Target, a ferredoxin from Marinospirillum: MALLWVGATKLSAAATQPLLDSLQAGGLAWRESCRNGVCGVCACQLIRGQIDYRGRQPHALDAKERKQGKILPCIAYPASEQLEISSPAHPLNSLPLSSL

Starting minibinder, 85 residues: GPVEEVLRDPMVQDMLRRMARALRPAYRRGRRAFLILFRLAMEAIPVLLRKEYPDYARDPRLFERIVRAVFREFFRRIEREVFLQ

The two are predicted to dock like this:
Amino acid sequence: MALLWVGATKLSAAATQPLLDSLQAGGLAWRESCRNGVCGVCACQLIRGQIDYRGRQPHALDAKERKQGKILPCIAYPASEQLEISSPAHPLNSLPLSSL
Amino acid sequence: GPVEEVLRDPMVQDMLRRMARALRPAYRRGRRAFLILFRLAMEAIPVLLRKEYPDYARDPRLFERIVRAVFREFFRRIEREVFLQ
């Protein structure tokens, strides 16, 4: 059982399931669609800790994104005792002040 | 209208871009690998749209038009990412 941090929120993440399942069981509304690595809707940033895809392929992430720490919680399993991830990437929104 | 709104959604466009890019290495591996991944990608589109645009999904005729328009945009991106590159 790993500790999973999302901002100030602390969750339990069983090593037997992808992070997405633990996020949803913890009550977080996480955007997702394919659950197989193809679409990237669930993508987020790994801030600290390690994940393991266990033979599944993160099709939606290119090499640069993977090197920079972007992950797919729908197929990423915990591989460290503690992990911290960002909330999902926001849509490509206008600048915050554009609503003025 | 609703079709234009969905196509302007950055999350929809980002998903289509990522899926189209993923098909390039699958194409290099062979036609079977490409078709398997293509099918998974096609299935992801209506799932996302139902979750993000539930009001539109309640109107079957409108939703069909939206899904078809998103499929057309996806095919245009595949051509660019896989066949014209």

The site lay almost entirely in target loops. R31 to V41 combined charged, polar and hydrophobic side chains, while H59, A60, D62 and the helical E65 formed a second patch. The binder met them with its helices 2 and 3. All structures and outcomes here were computed, and no affinity was measured. Each variant was built from, and compared with, the best design so far. Mutations are always in the binder.

## Variant 1

M11->L, L40->V and E52->D each shortened an interface side chain. M11 had rested against target R31 and V41, L40 against target N36, and E52 against target R31. The combination was predicted to diminish binding and was dropped. It had no reliable pose, though the shorter side chains may have fallen short of their partners.

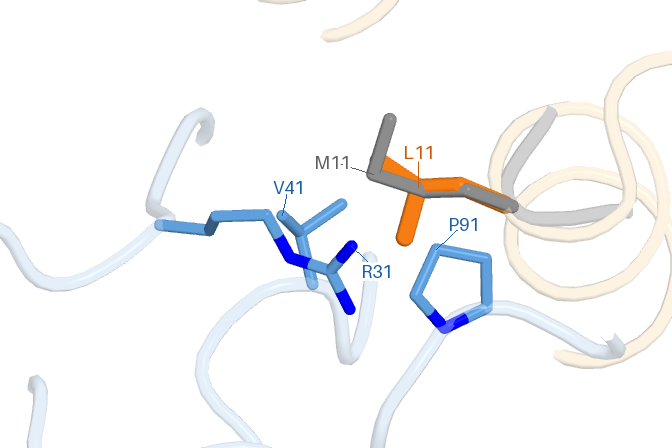
M11->L overlaid on the earlier pose near target R31, V41 and P91, with the old side chain gray, the new one orange and target residues blue. Throughout, dashed lines are the polar contacts of just the one model drawn; the discussion ignores those that don't recur across predictions.

## Variant 2

M11->D and L40->N put polar groups where hydrophobic ones had touched target R31, V41 and N36. K51->R altered the salt-bridge partner of target E32. This variant was expected to be a much weaker binder and could not be placed with confidence. Since arginine kept the charge, lost hydrophobic packing seemed the likelier cause.

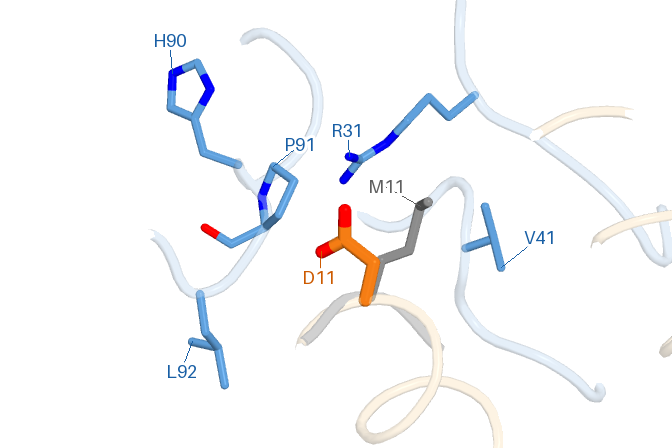
M11->D overlaid on the earlier pose near target R31, V41 and H90.

## Variant 3

A22->L, A41->E and L48->F enlarged residues that had, respectively, touched target H59, grazed target V38, and lain against target S33 and V41. The predicted damage was severe, with no dependable pose. Crowding, or a charge beside the nonpolar target V38, could have been responsible.

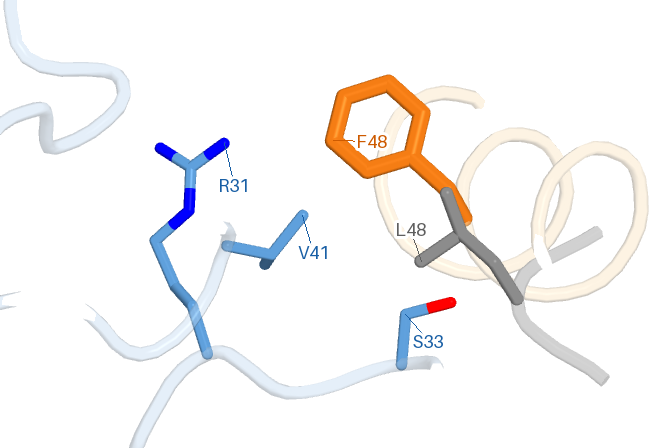
L48->F with target R31, S33 and V41.

## Variant 4

M11->Q and M15->Q replaced methionines that together covered target R31, C39 and V41, while K51->E reversed the charge facing target E32. Predicted binding diminished sharply, and the docking was uncertain. Amides probably covered the nonpolar patch poorly, and glutamate would be expected to repel target E32.

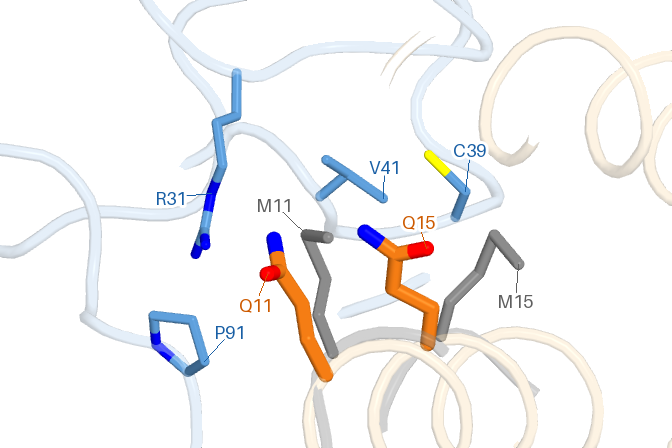
M11->Q and M15->Q overlaid on the earlier pose near target R31, C39 and V41.

## Variant 5

M11->E placed an acid where methionine had met target R31 and V41. It came with P46->V and E64->Q, at positions without lasting target contact. The set was predicted to be highly damaging, and no clear pose emerged. Any attraction to target R31 may not have repaid the lost packing, although removing the proline could also have reshaped helix 3.

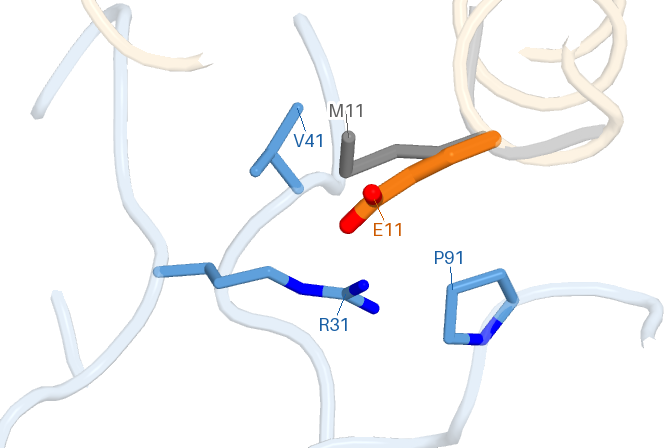
M11->E overlaid on the earlier pose near target R31 and V41.

## Variant 6

R17->D reversed a charge that had only brushed target E65. L40->N and A41->E changed residues lying against target N36 and at the edge of target V38. A much weaker binder was expected, with no settled placement. The new acids may have been unwelcome beside an acidic residue and a nonpolar one.

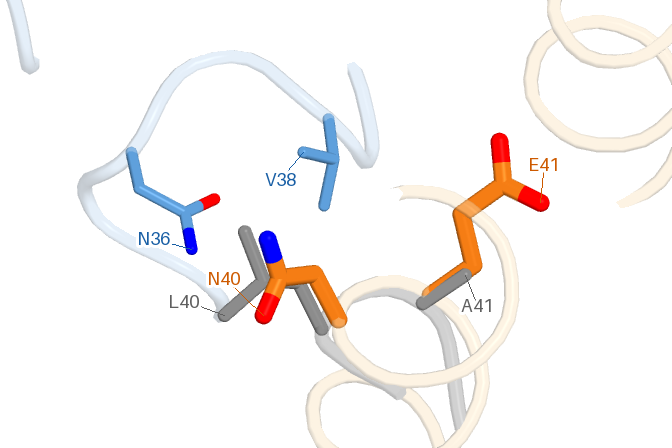
L40->N and A41->E with target N36 and V38.

## Variant 7

R18->H replaced an arginine that hydrogen-bonded to the backbone of target A60 and formed a salt bridge with target E65. L40->Y and V47->T changed the residues touching target N36 and S33. Together they were predicted to diminish binding greatly, leaving the pose unresolved. Histidine, shorter and mostly neutral, probably could not do the work of arginine, and tyrosine may have been too bulky.

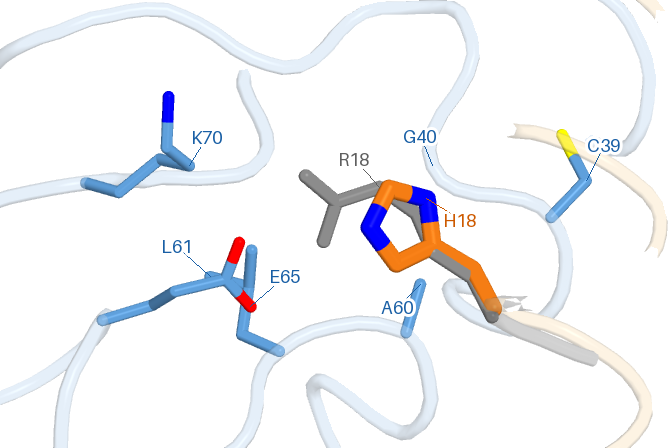
R18->H overlaid on the earlier pose near target A60, E65 and K70.

## Variant 8

V47->T, made alone, swapped a methyl for a hydroxyl on the helix 3 residue touching target S33. It was predicted to be advantageous, and this became the best design so far. Threonine kept the contact without a new hydrogen bond appearing. A similarly shaped but more polar side chain may simply have suited serine better. The damage in variant 7 therefore probably came from its other mutations.

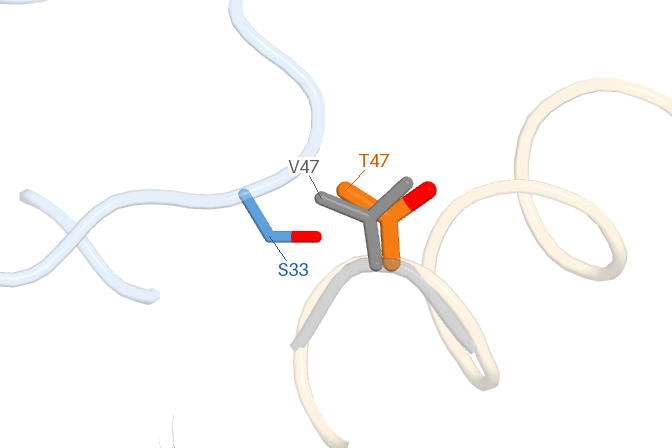
V47->T with target S33.

## Variant 9

M11->Y introduced an aromatic ring where methionine now touched target R31, V41 and H90. The variant was expected to be a weaker binder and was not kept. Tyrosine still met target R31, but traded target V41 and H90 for packing on target P91 and a hydrogen bond to the backbone of target A89. The ring perhaps fitted the original space poorly, and the new bond did not appear to compensate.

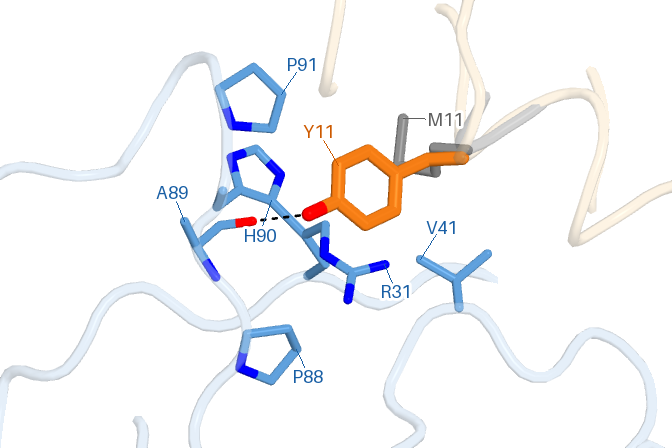
M11->Y with target R31, V41, A89, H90 and P91.

## Variant 10

M15->Q changed the residue covering target C39 and V41, R18->Q the one engaging target G40, A60 and E65, and L40->M the one against target N36 and V38. The prediction was strongly damaging, with no trustworthy pose. Helix 2 had given up both a hydrophobic side chain and the charge for a salt bridge, and either could have mattered.

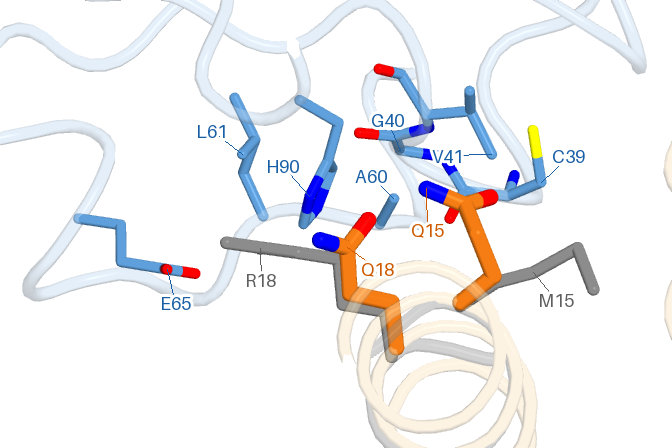
R18->Q and M15->Q overlaid on the earlier pose near target C39, V41, A60 and E65.

## Variant 11

L40->I moved the branch point of the side chain touching target N36 and V38. E4->R in helix 1 and F71->E in helix 5 changed residues with no persistent target contact. The trio was predicted to boost binding, and all were carried forward. I40 kept the same partners and the other two stayed off the interface, while binder L37 lost its packing on target V38 and binder L48 its packing on target S33. These contacts did not explain the gain, and no single mutation could be credited.

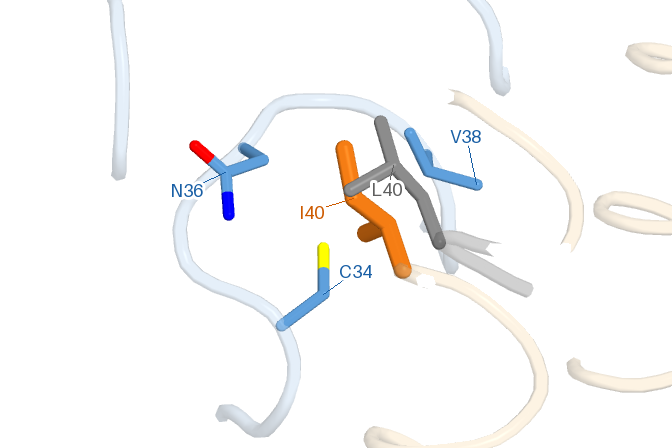
L40->I with target C34, N36 and V38.

## Variant 12

E52->D removed one methylene from the helix 3 glutamate, which now formed a salt bridge with target R31. On its own, it was predicted to be highly damaging. Aspartate only grazed the arginine, and the bridge was gone. Because the charge was unchanged, reach was probably decisive, which may also help explain variant 1.

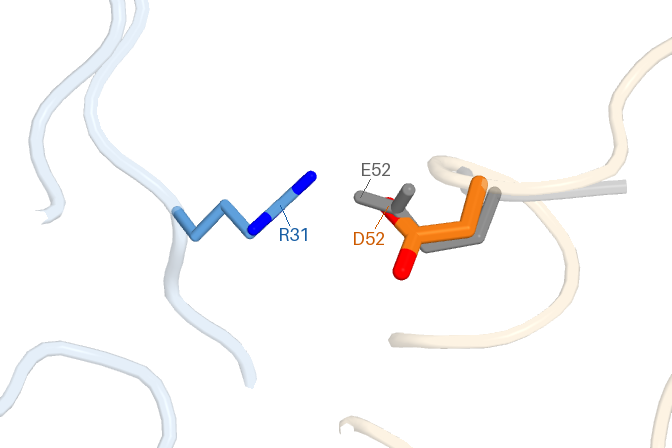
E52->D with target R31.

## Variant 13

A22->E and L37->F changed residues resting on target H59, and I40->E put an acid where isoleucine had met target N36 and V38. Binding was predicted to diminish steeply, and no convincing pose was found. A charge against target V38 or extra bulk around target H59 was a plausible cause.

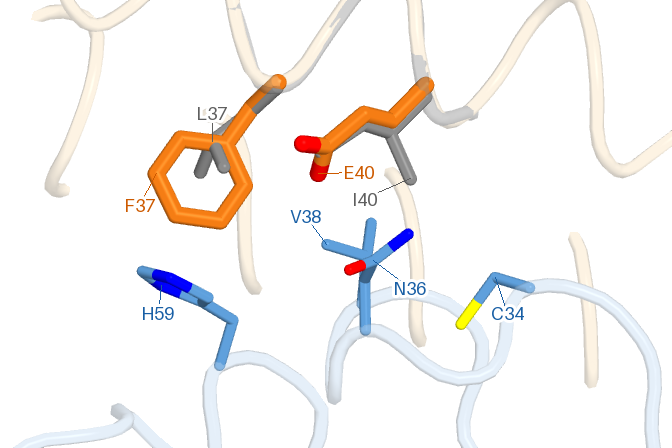
I40->E and L37->F overlaid on the earlier pose near target N36, V38 and H59.

## Variant 14

A33->L and R72->E, at positions making no regular target contact, accompanied E52->D at the salt bridge to target R31. This was expected to be a far weaker binder, and its placement was uncertain. Given variant 12, the shortened acid could have accounted for the loss.

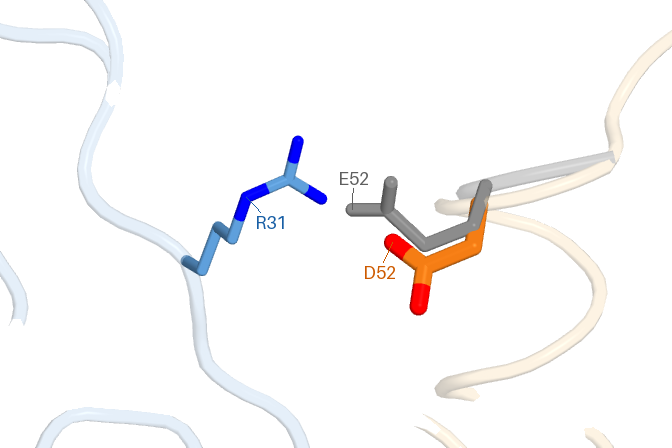
E52->D overlaid on the earlier pose near target R31.

## Variant 15

Q13->R and A33->L changed residues outside the interface, while E52->D again shortened the partner of target R31. The predicted effect was very damaging, without a reliable pose. The added mutations did not rescue the aspartate, and their own effects remained unknown.

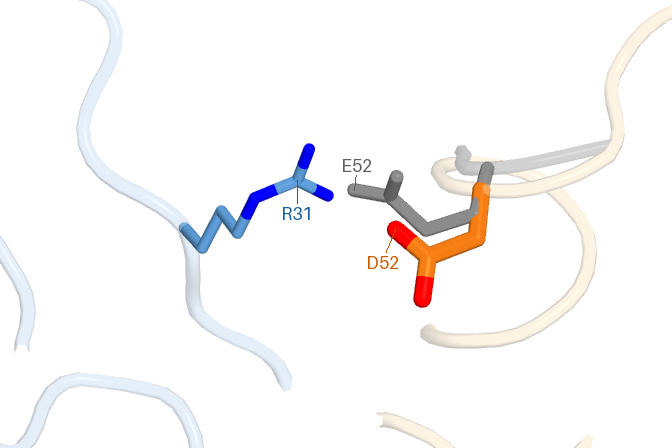
E52->D overlaid on the earlier pose beside target R31.

## Variant 16

D9->H changed a loop residue that skimmed target N93. R18->H and K51->D replaced the salt-bridge partners of target E65 and E32. A far weaker binder was predicted, with no well-defined pose. Removing positive charge from both patches, and setting an acid opposite target E32, probably contributed.

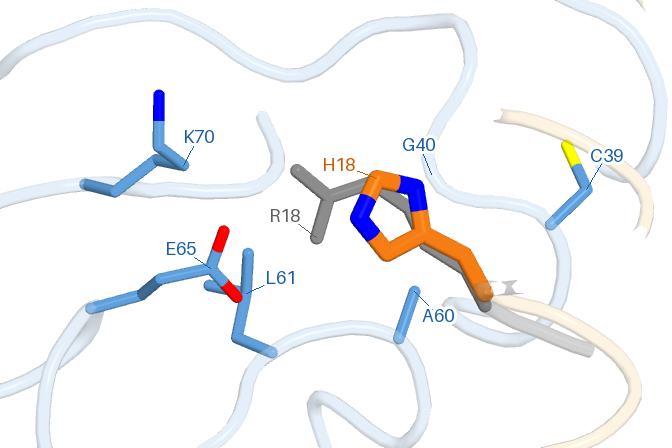
R18->H overlaid on the earlier pose near target A60, E65 and K70.

## Variant 17

M11->V and L37->I put beta-branched side chains where methionine had touched target R31 and H90 and leucine had touched target H59. R68->E lay in helix 5, off the interface. The set was predicted to be advantageous and became the best design so far. V11 kept the partners of methionine, I37 reached target V38 as well as H59, and binder E52 added packing to its bridge with target R31. A closer fit may have helped, but the contributions were not separated. Shortening position 11 was evidently not always harmful.

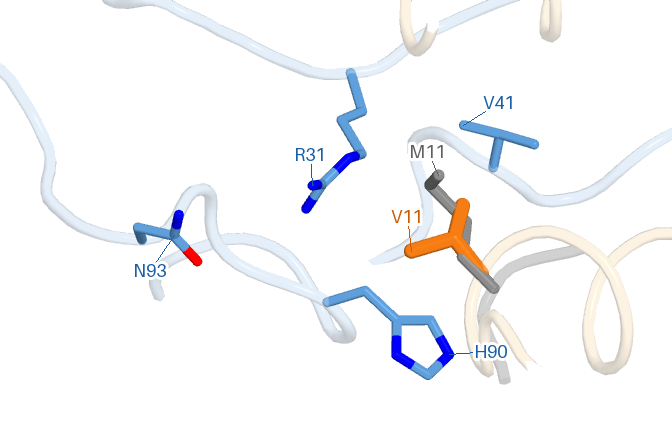
M11->V with target R31, V41 and H90.

## Variant 18

I37->Y and I40->M changed residues that together covered target N36, V38 and H59, and E52->H replaced the acid paired with target R31. The variant was expected to bind much more weakly. Y37 and M40 kept their packing, and Y37 added a hydrogen bond to the backbone of target V38. H52 left target R31 to touch target L92 and hydrogen-bond to the backbone of target N93.

Elsewhere, binder P10 gained packing on target H90, but binder D14 lost it, binder A44 lost target C34, and binder K51 came near the like-charged target R35. As in variant 12, the broken salt bridge was a likely cause.

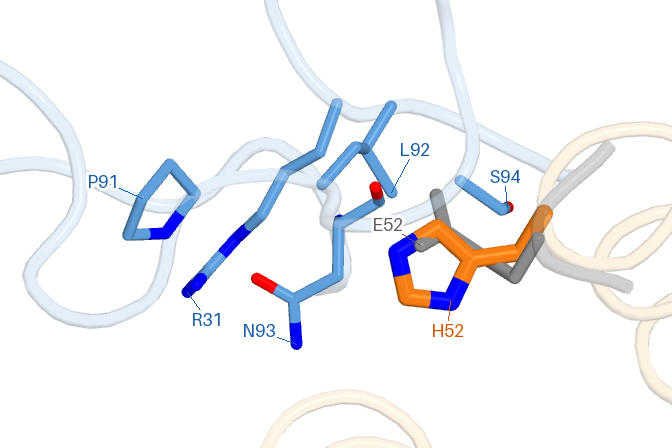
E52->H with target R31, L92 and N93.

## Variant 19

A41->L and T47->H enlarged residues beside target V38 and S33, respectively, and E52->Q neutralized the partner of target R31. They were predicted to diminish binding greatly, and the pose was indeterminate. Glutamine had the length but not the charge for a salt bridge, and the larger side chains may have added crowding.

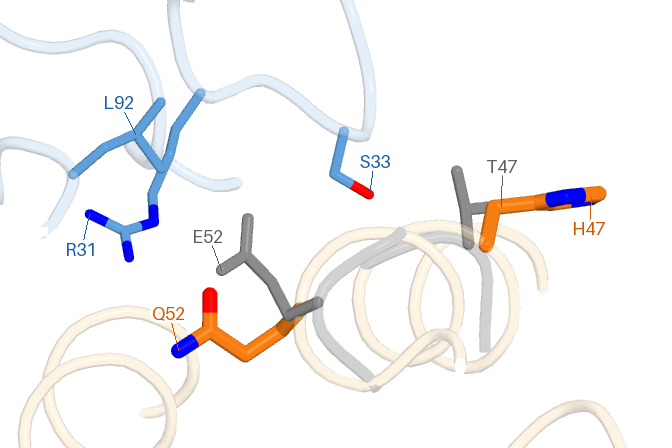
E52->Q and T47->H overlaid on the earlier pose near target R31, S33 and L92.

## What the predictions favored

Variant 17 was the best overall, carrying E4->R, M11->V, L37->I, L40->I, V47->T, R68->E and F71->E. It had a confidently modelled interface and was expected to be a far stronger binder than the starting design.

Final sequence: GPVREVLRDPVVQDMLRRMARALRPAYRRGRRAFLIIFRIAMEAIPTLLRKEYPDYARDPRLFERIVEAVEREFFRRIEREVFLQ

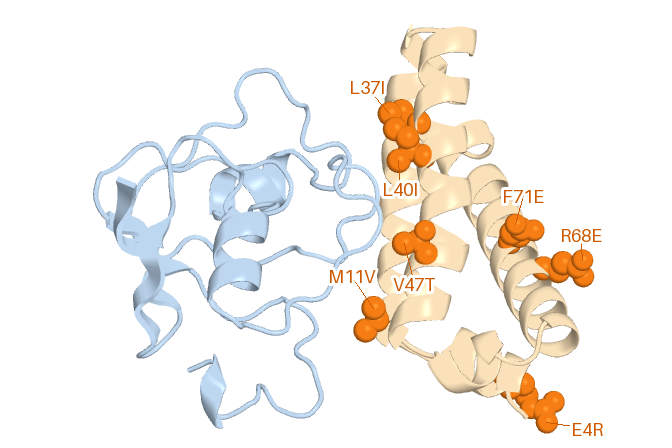
The final complex, with the target pale blue, the binder pale orange and side chains that differ from the start as orange spheres.

The predictions favored a hydrophobic center flanked by salt bridges. Binder M15, M19, I37, I40 and L48 covered target V38, C39 and V41, while V11 lay against target R31 and H90. Small residues sat at binder positions 22, 41 and 44, and the backbone at 44 and 48 hydrogen-bonded to target S33. Beside that serine, threonine at 47 was the only mutation predicted to help in isolation.

Among the charges, the clearest preference was for glutamate at binder position 52, long enough to reach target R31. Binder K51 paired with target E32, and binder R18 with target E65 and the A60 backbone, though both were changed only alongside other mutations. The bridge from binder R21 to target D62 and the hydrogen bond from binder D14 to target H90 went untested.

The predictions argued most directly against aspartate at binder position 52 and tyrosine at 11. Combined mutations also suggested avoiding polar side chains at 11, 15 and 40, larger ones at 22 and 41, aromatic rings at 37, 40 and 48, and loss of positive charge at 18 or 51.